The starting design was a helical minibinder of 67 residues, set against a bacterial transcriptional regulator of the AsnC family.

Target sequence: MLSAIVLINVARGQVNETAQRLLEINGVSDVYSVTGEYDLVALVRVAQYDDLSTVVTTHMQKISSIEKTHTLMAFKCFSRADLQQAWDIGIE

Starting binder sequence: SLDRLIREIRDLAARVRDRYQRKFAFDVLESIARYYERGGDLDEVRIQLEGHRGFVQRVLAEEAANQ

Folding the sequences together gives this model.
Amino acid sequence: MLSAIVLINVARGQVNETAQRLLEINGVSDVYSVTGEYDLVALVRVAQYDDLSTVVTTHMQKISSIEKTHTLMAFKCFSRADLQQAWDIGIE
Amino acid sequence: SLDRLIREIRDLAARVRDRYQRKFAFDVLESIARYYERGGDLDEVRIQLEGHRGFVQRVLAEEAANQ
Repeated sequence: MLSAIVLINVARGQVNETAQRLLEINGVSDVYSVTGEYDLVALVRVAQYDDLSTVVTTHMQKISSIEKTHTLMAFKCFSRADLQQAWDIGIE
Repeated sequence: SLDRLIREIRDLAARVRDRYQRKFAFDVLESIARYYERGGDLDEVRIQLEGHRGFVQRVLAEEAANQ
């Protein structure tokens, strides 16, 4: 399972519509509307490397309101669920 | 060496003709290289670099077949 974080700029006034379009893409699990240099942050989770490139370079590019993307690979996820599981299993 | 592998992938990525796939290839390489430069797990860096090289090589082969 591979994860990436995609930072996205969108055309003025199209943030909500673009986020909905992004969620229709298989592999996009969550989209955040954020403040700062970028407008949206998409979380992408896929089974294989080639699927990741298809999401970013094929499906996202079809959304004309997207002006720019920047892809960050996610190497390790630290989550409360994982931490809780480690405490439950790590009895010694 | 991992430094040589990074340079090899950069050279390969520069050859990709499709601008969206080229941008993606460089973005991913930058992420891995930064993780490496900041003391990331070297085994993980090597695995990711080798996977990324395979991806970029497949893209280039596909573009050549379409010429």

All structures and binding effects described here were predicted by computation, and none was measured.

The binder sat on the target through its second and third helices. From helix 2, Tyr20, Gln21 and Phe24 lay against a helical stretch of the target running from Leu52 to Gln61. The binder's Lys23, Asp27 and Ser31 hydrogen-bonded to the backbone of a target strand, at Thr69, Thr71 and Met73 respectively, while its Ile32 and Tyr35 met the target's loop residue Phe75. From helix 3, Gln48 also reached Phe75, His52 and Phe55 rested on the target's Tyr49, and Arg58 paired with the target's Asp50. Each swap below names a binder residue and was made on the best design so far.

## Mutant 1: Asp27Asn

With Asp27Asn introduced, the predicted verdict for binding was impairment. In helix 2, Asp27 had nestled against the target's His70 and Thr71, hydrogen-bonding to the histidine and to the threonine's backbone. The mutant could not be placed reliably on the target, so its contacts were unknown. Asparagine has nearly the same shape but is neutral and trades an acceptor oxygen for a donor group, which suggested that the carboxylate itself mattered. The starting design stayed.

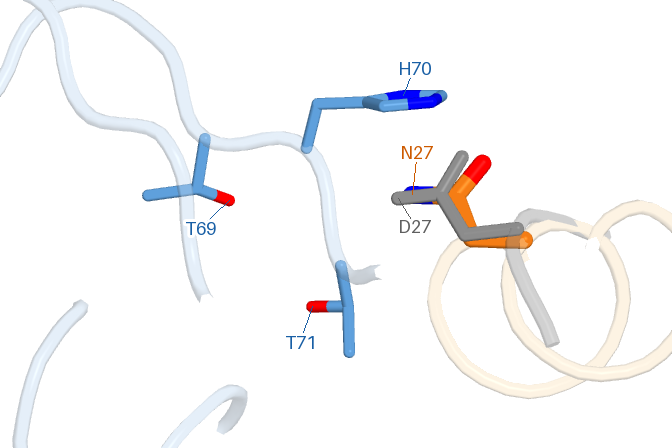
Asp27Asn is shown beside the target's Thr69, His70 and Thr71, with the old side chain gray, the new one orange and target residues blue. In every panel, a dashed line is a polar contact in that particular model; the description keeps to bonds found in a majority of the models.

## Mutant 2: Val28Ala

The computed read on Val28Ala was a probable gain in affinity. Both valine and alanine touched the target's Met73, so the contacts did not explain the gain. Alanine favors helices more than the beta-branched valine does, and its smaller size may have let helix 2 settle more comfortably against the strand. This mutant became the best design so far.

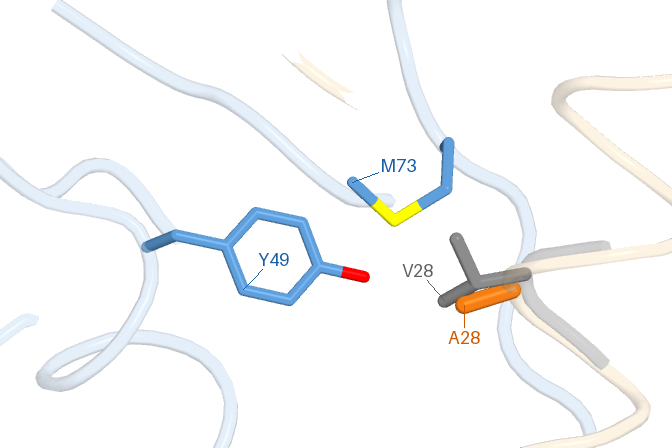
Val28Ala is shown with the target's Tyr49 and Met73.

## Mutant 3: Gly51Ile

When the binder took on Gly51Ile, the predicted result was essentially no change in binding. Gly51, in helix 3, had only grazed the target's Tyr49. Isoleucine leaned on that ring, and the binder's Tyr20 picked up the target's Thr57, yet the added contact brought no clear benefit. The swap was not kept.

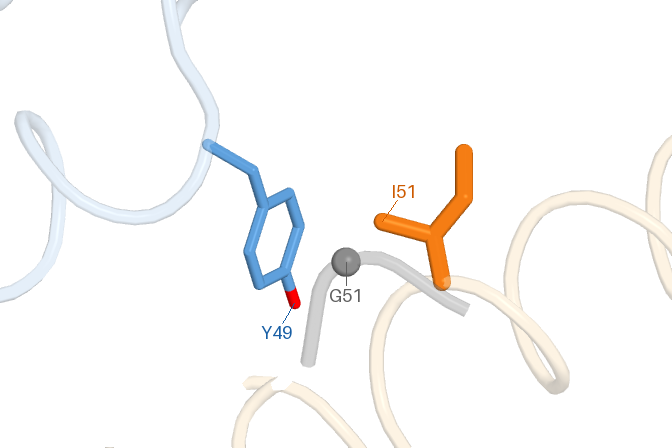
Gly51Ile is shown next to the target's Tyr49.

## Mutant 4: Gln48Met

With Gln48Met in place, the best design so far was about matched in predicted binding. Gln48 had lain against the target's Leu2 and Phe75 and hydrogen-bonded to the backbone of Ala74. Methionine gave up that bond, kept the other contacts and extended to the target's Tyr49 and Met73. Wider nonpolar contact may have just offset the lost polar one. Glutamine was retained.

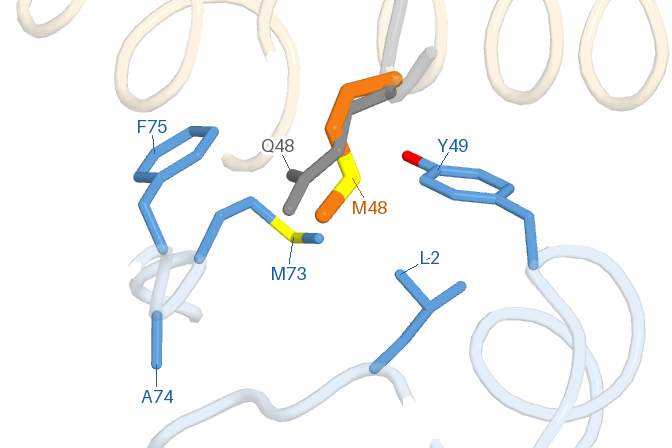
Gln48Met is shown among the target's Leu2, Tyr49, Met73, Ala74 and Phe75.

## Mutant 5: Phe24Ile

Computed against the best design so far, Phe24Ile came out strongly negative for binding. Phe24 had bridged the target's helix and strand, touching Ser53, Val56 and Thr57 on one and Thr71 on the other. With isoleucine, no trustworthy bound arrangement emerged. Hydrophobicity alone was apparently insufficient, perhaps because a short, branched side chain could not fill the space of a flat ring. Phe24 stayed.

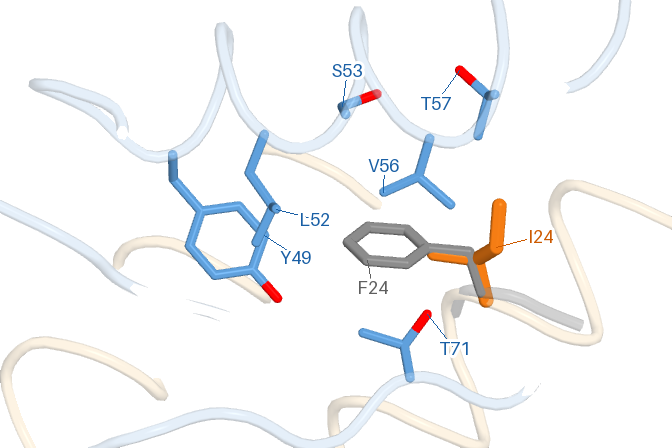
Phe24Ile is shown with the target's Tyr49, Leu52, Ser53, Val56, Thr57 and Thr71.

## Mutant 6: Phe24Glu

For Phe24Glu, the predicted verdict was severe impairment. Again the position of the binder on the target became uncertain. Glutamate removed the ring from beside the target's Val56 and Thr71, and burying a charge there would probably have been costly. Taken with the isoleucine result, this pointed to a need for a large aromatic side chain. The swap was dropped.

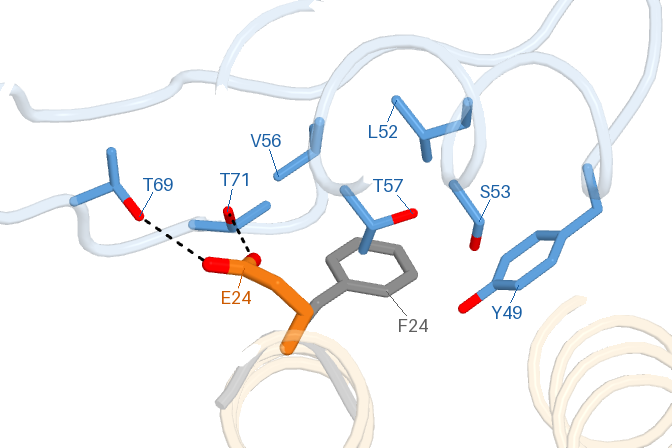
Phe24Glu is shown with the target's Tyr49, Leu52, Ser53, Val56, Thr57, Thr69 and Thr71.

## Mutant 7: His52Phe

The modelled read on His52Phe was a large gain in affinity. The binder's His52 had both touched and hydrogen-bonded to the target's Tyr49, and phenylalanine kept only the packing. Nearby, the binder's Gln48 now hydrogen-bonded to Tyr49. Its Phe55 also reached the target's Asp50 and its Tyr20 the target's Thr57, although its Lys23 lost a hydrogen bond to the target's His70.

A nonpolar ring is cheaper to remove from water than histidine and plausibly suited the tyrosine better, while glutamine supplied the polar partner. This mutant became the best design so far.

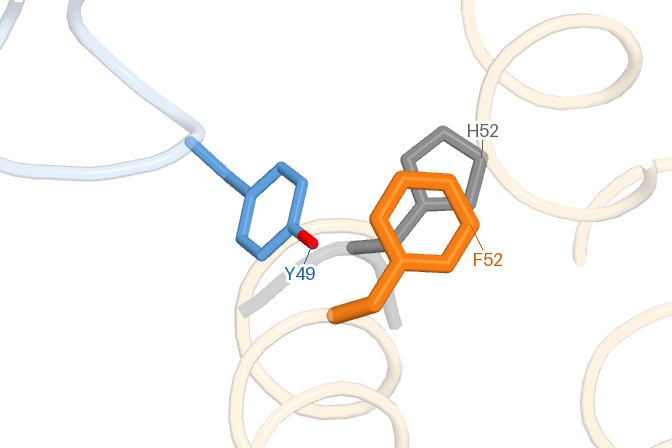
His52Phe is shown against the target's Tyr49.

## Mutant 8: Tyr20Glu

Giving the binder Tyr20Glu produced no real change in predicted binding. Glutamate met the same target residues as tyrosine, Thr57 and Gln61. Since an acid could stand in for a ring, this polar spot seemed to ask little of the side chain. Tyrosine remained.

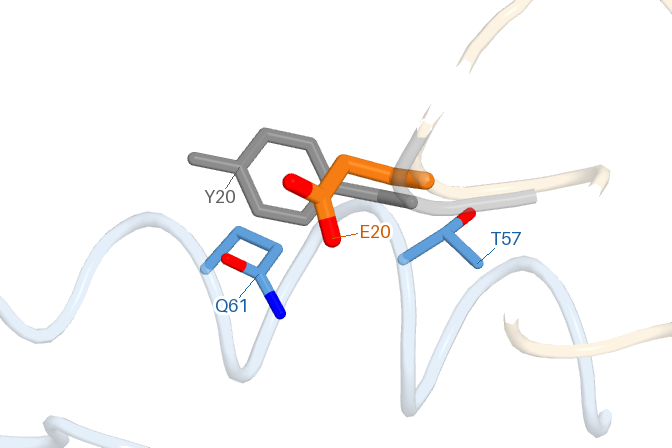
Tyr20Glu is shown near the target's Thr57 and Gln61.

## Mutant 9: Phe52Val

Once Phe52Val was made, the best design so far was by far the better predicted binder. Valine still touched the target's Tyr49, but the binder's Phe55 lost the target's Asp50. New contacts from the binder's Ser31 to the target's Phe75, and from its Gln48 to the backbone of the target's Ala74, did not compensate. With both polar histidine and small valine trailing phenylalanine, the position appeared to need broad, nonpolar coverage of the tyrosine. Phe52 stayed.

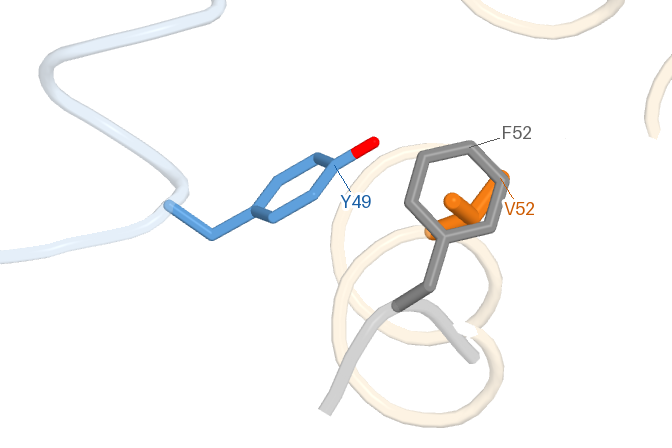
Phe52Val is shown against the target's Tyr49.

## Mutant 10: Gly51Ala

The computed outcome of Gly51Ala was positive for binding. Where glycine had scarcely reached the target's Tyr49, alanine's methyl group rested on it. Alanine also steadies a helix that glycine leaves flexible. Isoleucine had reached the same ring without benefit, so helix preference may have contributed, though that mutant still carried His52 and was not a clean comparison. Ala51 joined the best design so far.

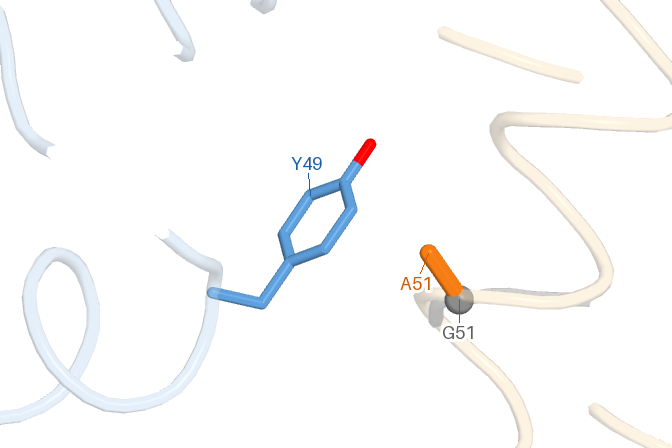
Gly51Ala is shown next to the target's Tyr49.

## Mutant 11: Tyr20Asn

With Tyr20Asn introduced, the predicted verdict was no appreciable change. The shorter asparagine still lay against the target's Thr57 and Gln61. Aromatic, acidic and neutral polar residues had now all fared alike here, reinforcing the impression of a tolerant position. The swap was not carried forward.

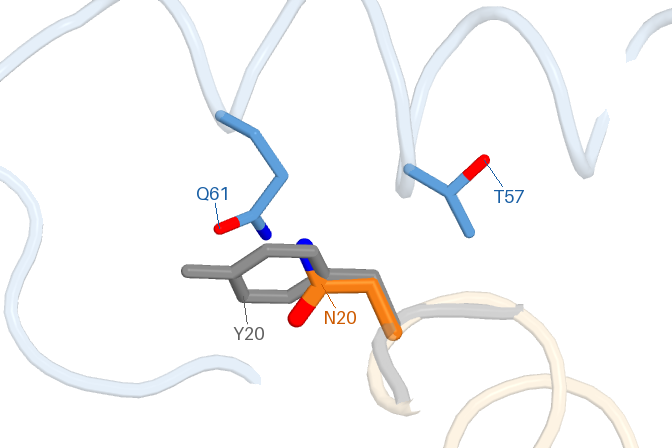
Tyr20Asn is shown near the target's Thr57 and Gln61.

## Mutant 12: Arg58Tyr

The computed read on Arg58Tyr was a probable loss in affinity. From helix 3, Arg58 had formed a salt bridge with the target's Asp50, whereas tyrosine only brushed it. The loss most likely reflected the missing positive charge opposite that carboxylate. Arginine was kept.

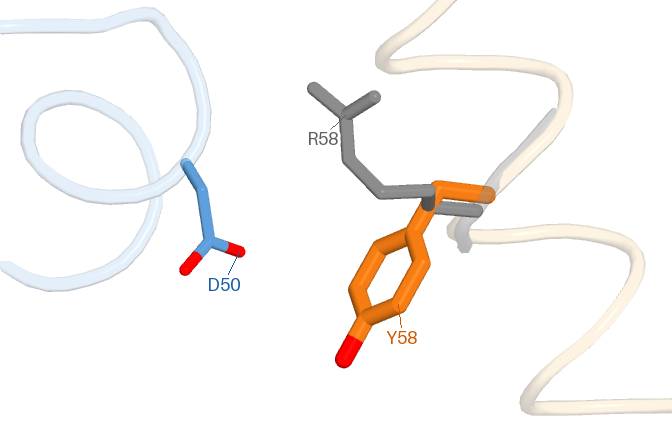
Arg58Tyr is shown facing the target's Asp50.

## Mutant 13: Tyr35Glu

When the binder took on Tyr35Glu, predicted binding stayed about level. Like tyrosine, glutamate touched the target's Phe75, although the binder's Gln48 lost its contact with that ring. An aromatic partner thus seemed unnecessary at this helix 2 position. The best design so far was unchanged.

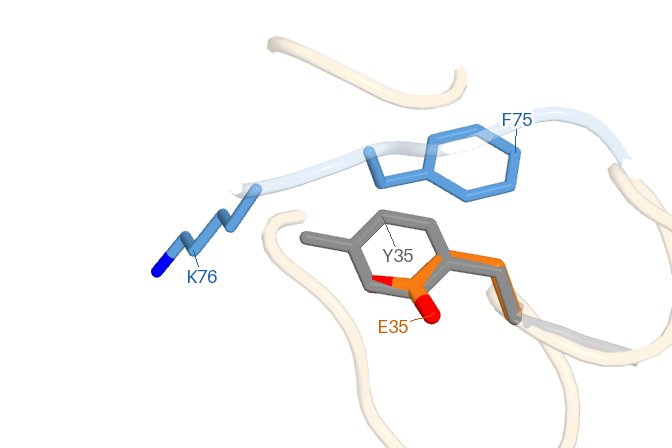
Tyr35Glu is shown beside the target's Phe75 and Lys76.

## Mutant 14: Glu30Leu

With Glu30Leu in place, the best design so far remained the better predicted binder. Glu30 had only skimmed the target's His70, and leucine made no consistent contact with the target. So faint a contact hardly explained the loss. Possibly the acid had offered a longer-range attraction, or leucine was poorly suited to an exposed site. Glutamate stayed.

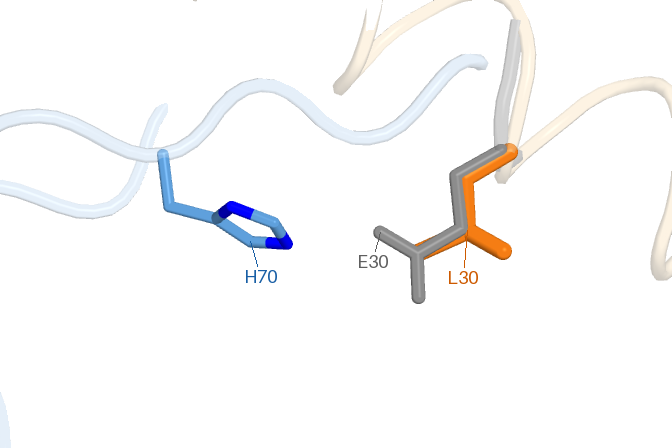
Glu30Leu is shown near the target's His70.

## Mutant 15: Ala51Leu

Computed against the best design so far, Ala51Leu was flat for binding. Both side chains rested on the target's Tyr49. There was evidently room for a larger residue, but no reward beyond what alanine earned. Leucine also favors helices, which fitted the idea that helix preference counted for more than bulk here. Alanine was retained.

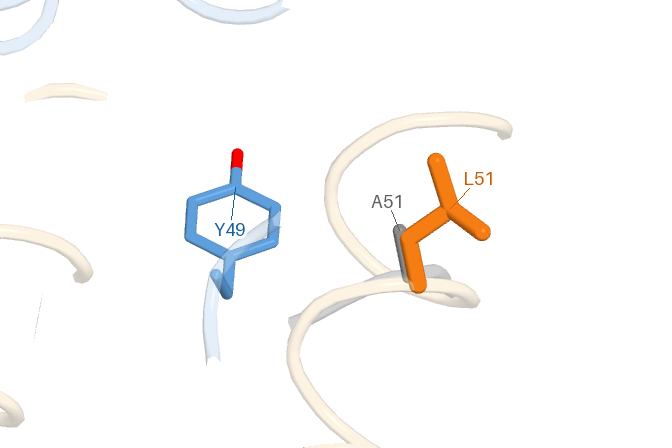
Ala51Leu is shown next to the target's Tyr49.

## Mutant 16: Phe55Asn

For Phe55Asn, the predicted verdict was a steep loss of binding. Phe55 had spread across the target's Tyr49, Asp50 and Ser53. Asparagine still touched Tyr49 and hydrogen-bonded to Asp50, but no longer reached Ser53. The binder's Gln21 and Lys23 also gained hydrogen bonds, to the target's Thr57 and His70 respectively. These bonds, which compete with water, apparently could not replace the surface covered by the ring. The swap was discarded.

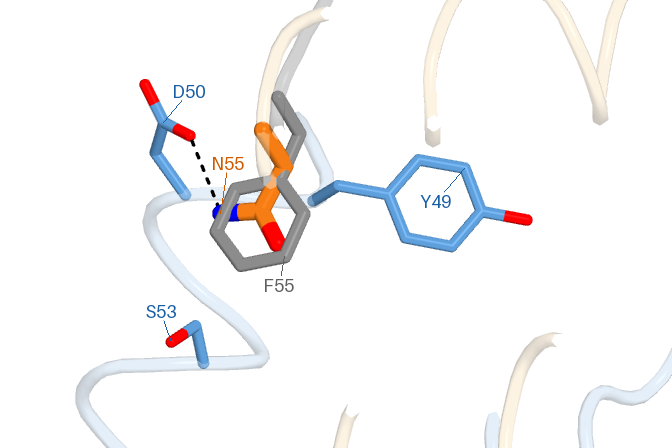
Phe55Asn is shown with the target's Tyr49, Asp50 and Ser53.

## The final design

The best design overall was mutant 10, carrying Val28Ala + Gly51Ala + His52Phe. It was predicted to bind far better than the start, with a confidently modelled interface.

Final binder sequence: SLDRLIREIRDLAARVRDRYQRKFAFDALESIARYYERGGDLDEVRIQLEAFRGFVQRVLAEEAANQ

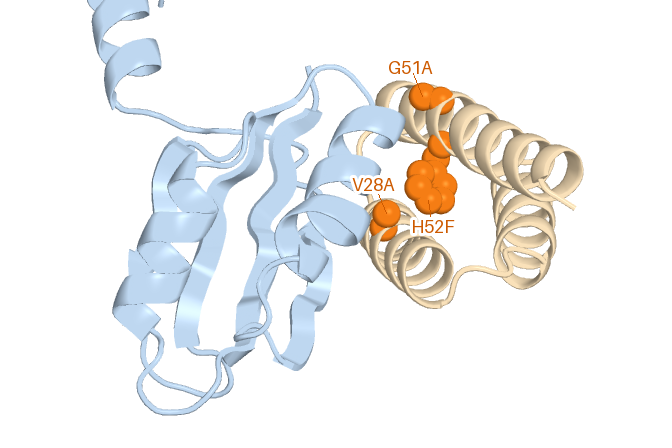
The final complex is shown with the target pale blue, the binder pale orange and the side chains that differ from the start as orange spheres.

## What this target wanted

The predictions favored large, nonpolar rings at three binder positions: Phe24 between the target's helix and strand, Phe52 against the target's Tyr49, and Phe55 across its Tyr49, Asp50 and Ser53. They also favored the binder's Asp27 facing the target's His70 and Thr71, and its Arg58 opposite the target's Asp50. Alanine was preferred to valine at binder position 28 and to glycine at 51, where further bulk added nothing. Binder positions 20, 35 and 48 tolerated the swaps tried.

The changes to avoid, according to these predictions, were replacing the three phenylalanines with smaller or polar residues, removing the charge of the binder's Asp27 or Arg58, and putting leucine in place of its Glu30. Extra contacts or hydrogen bonds did not by themselves signal better predicted binding.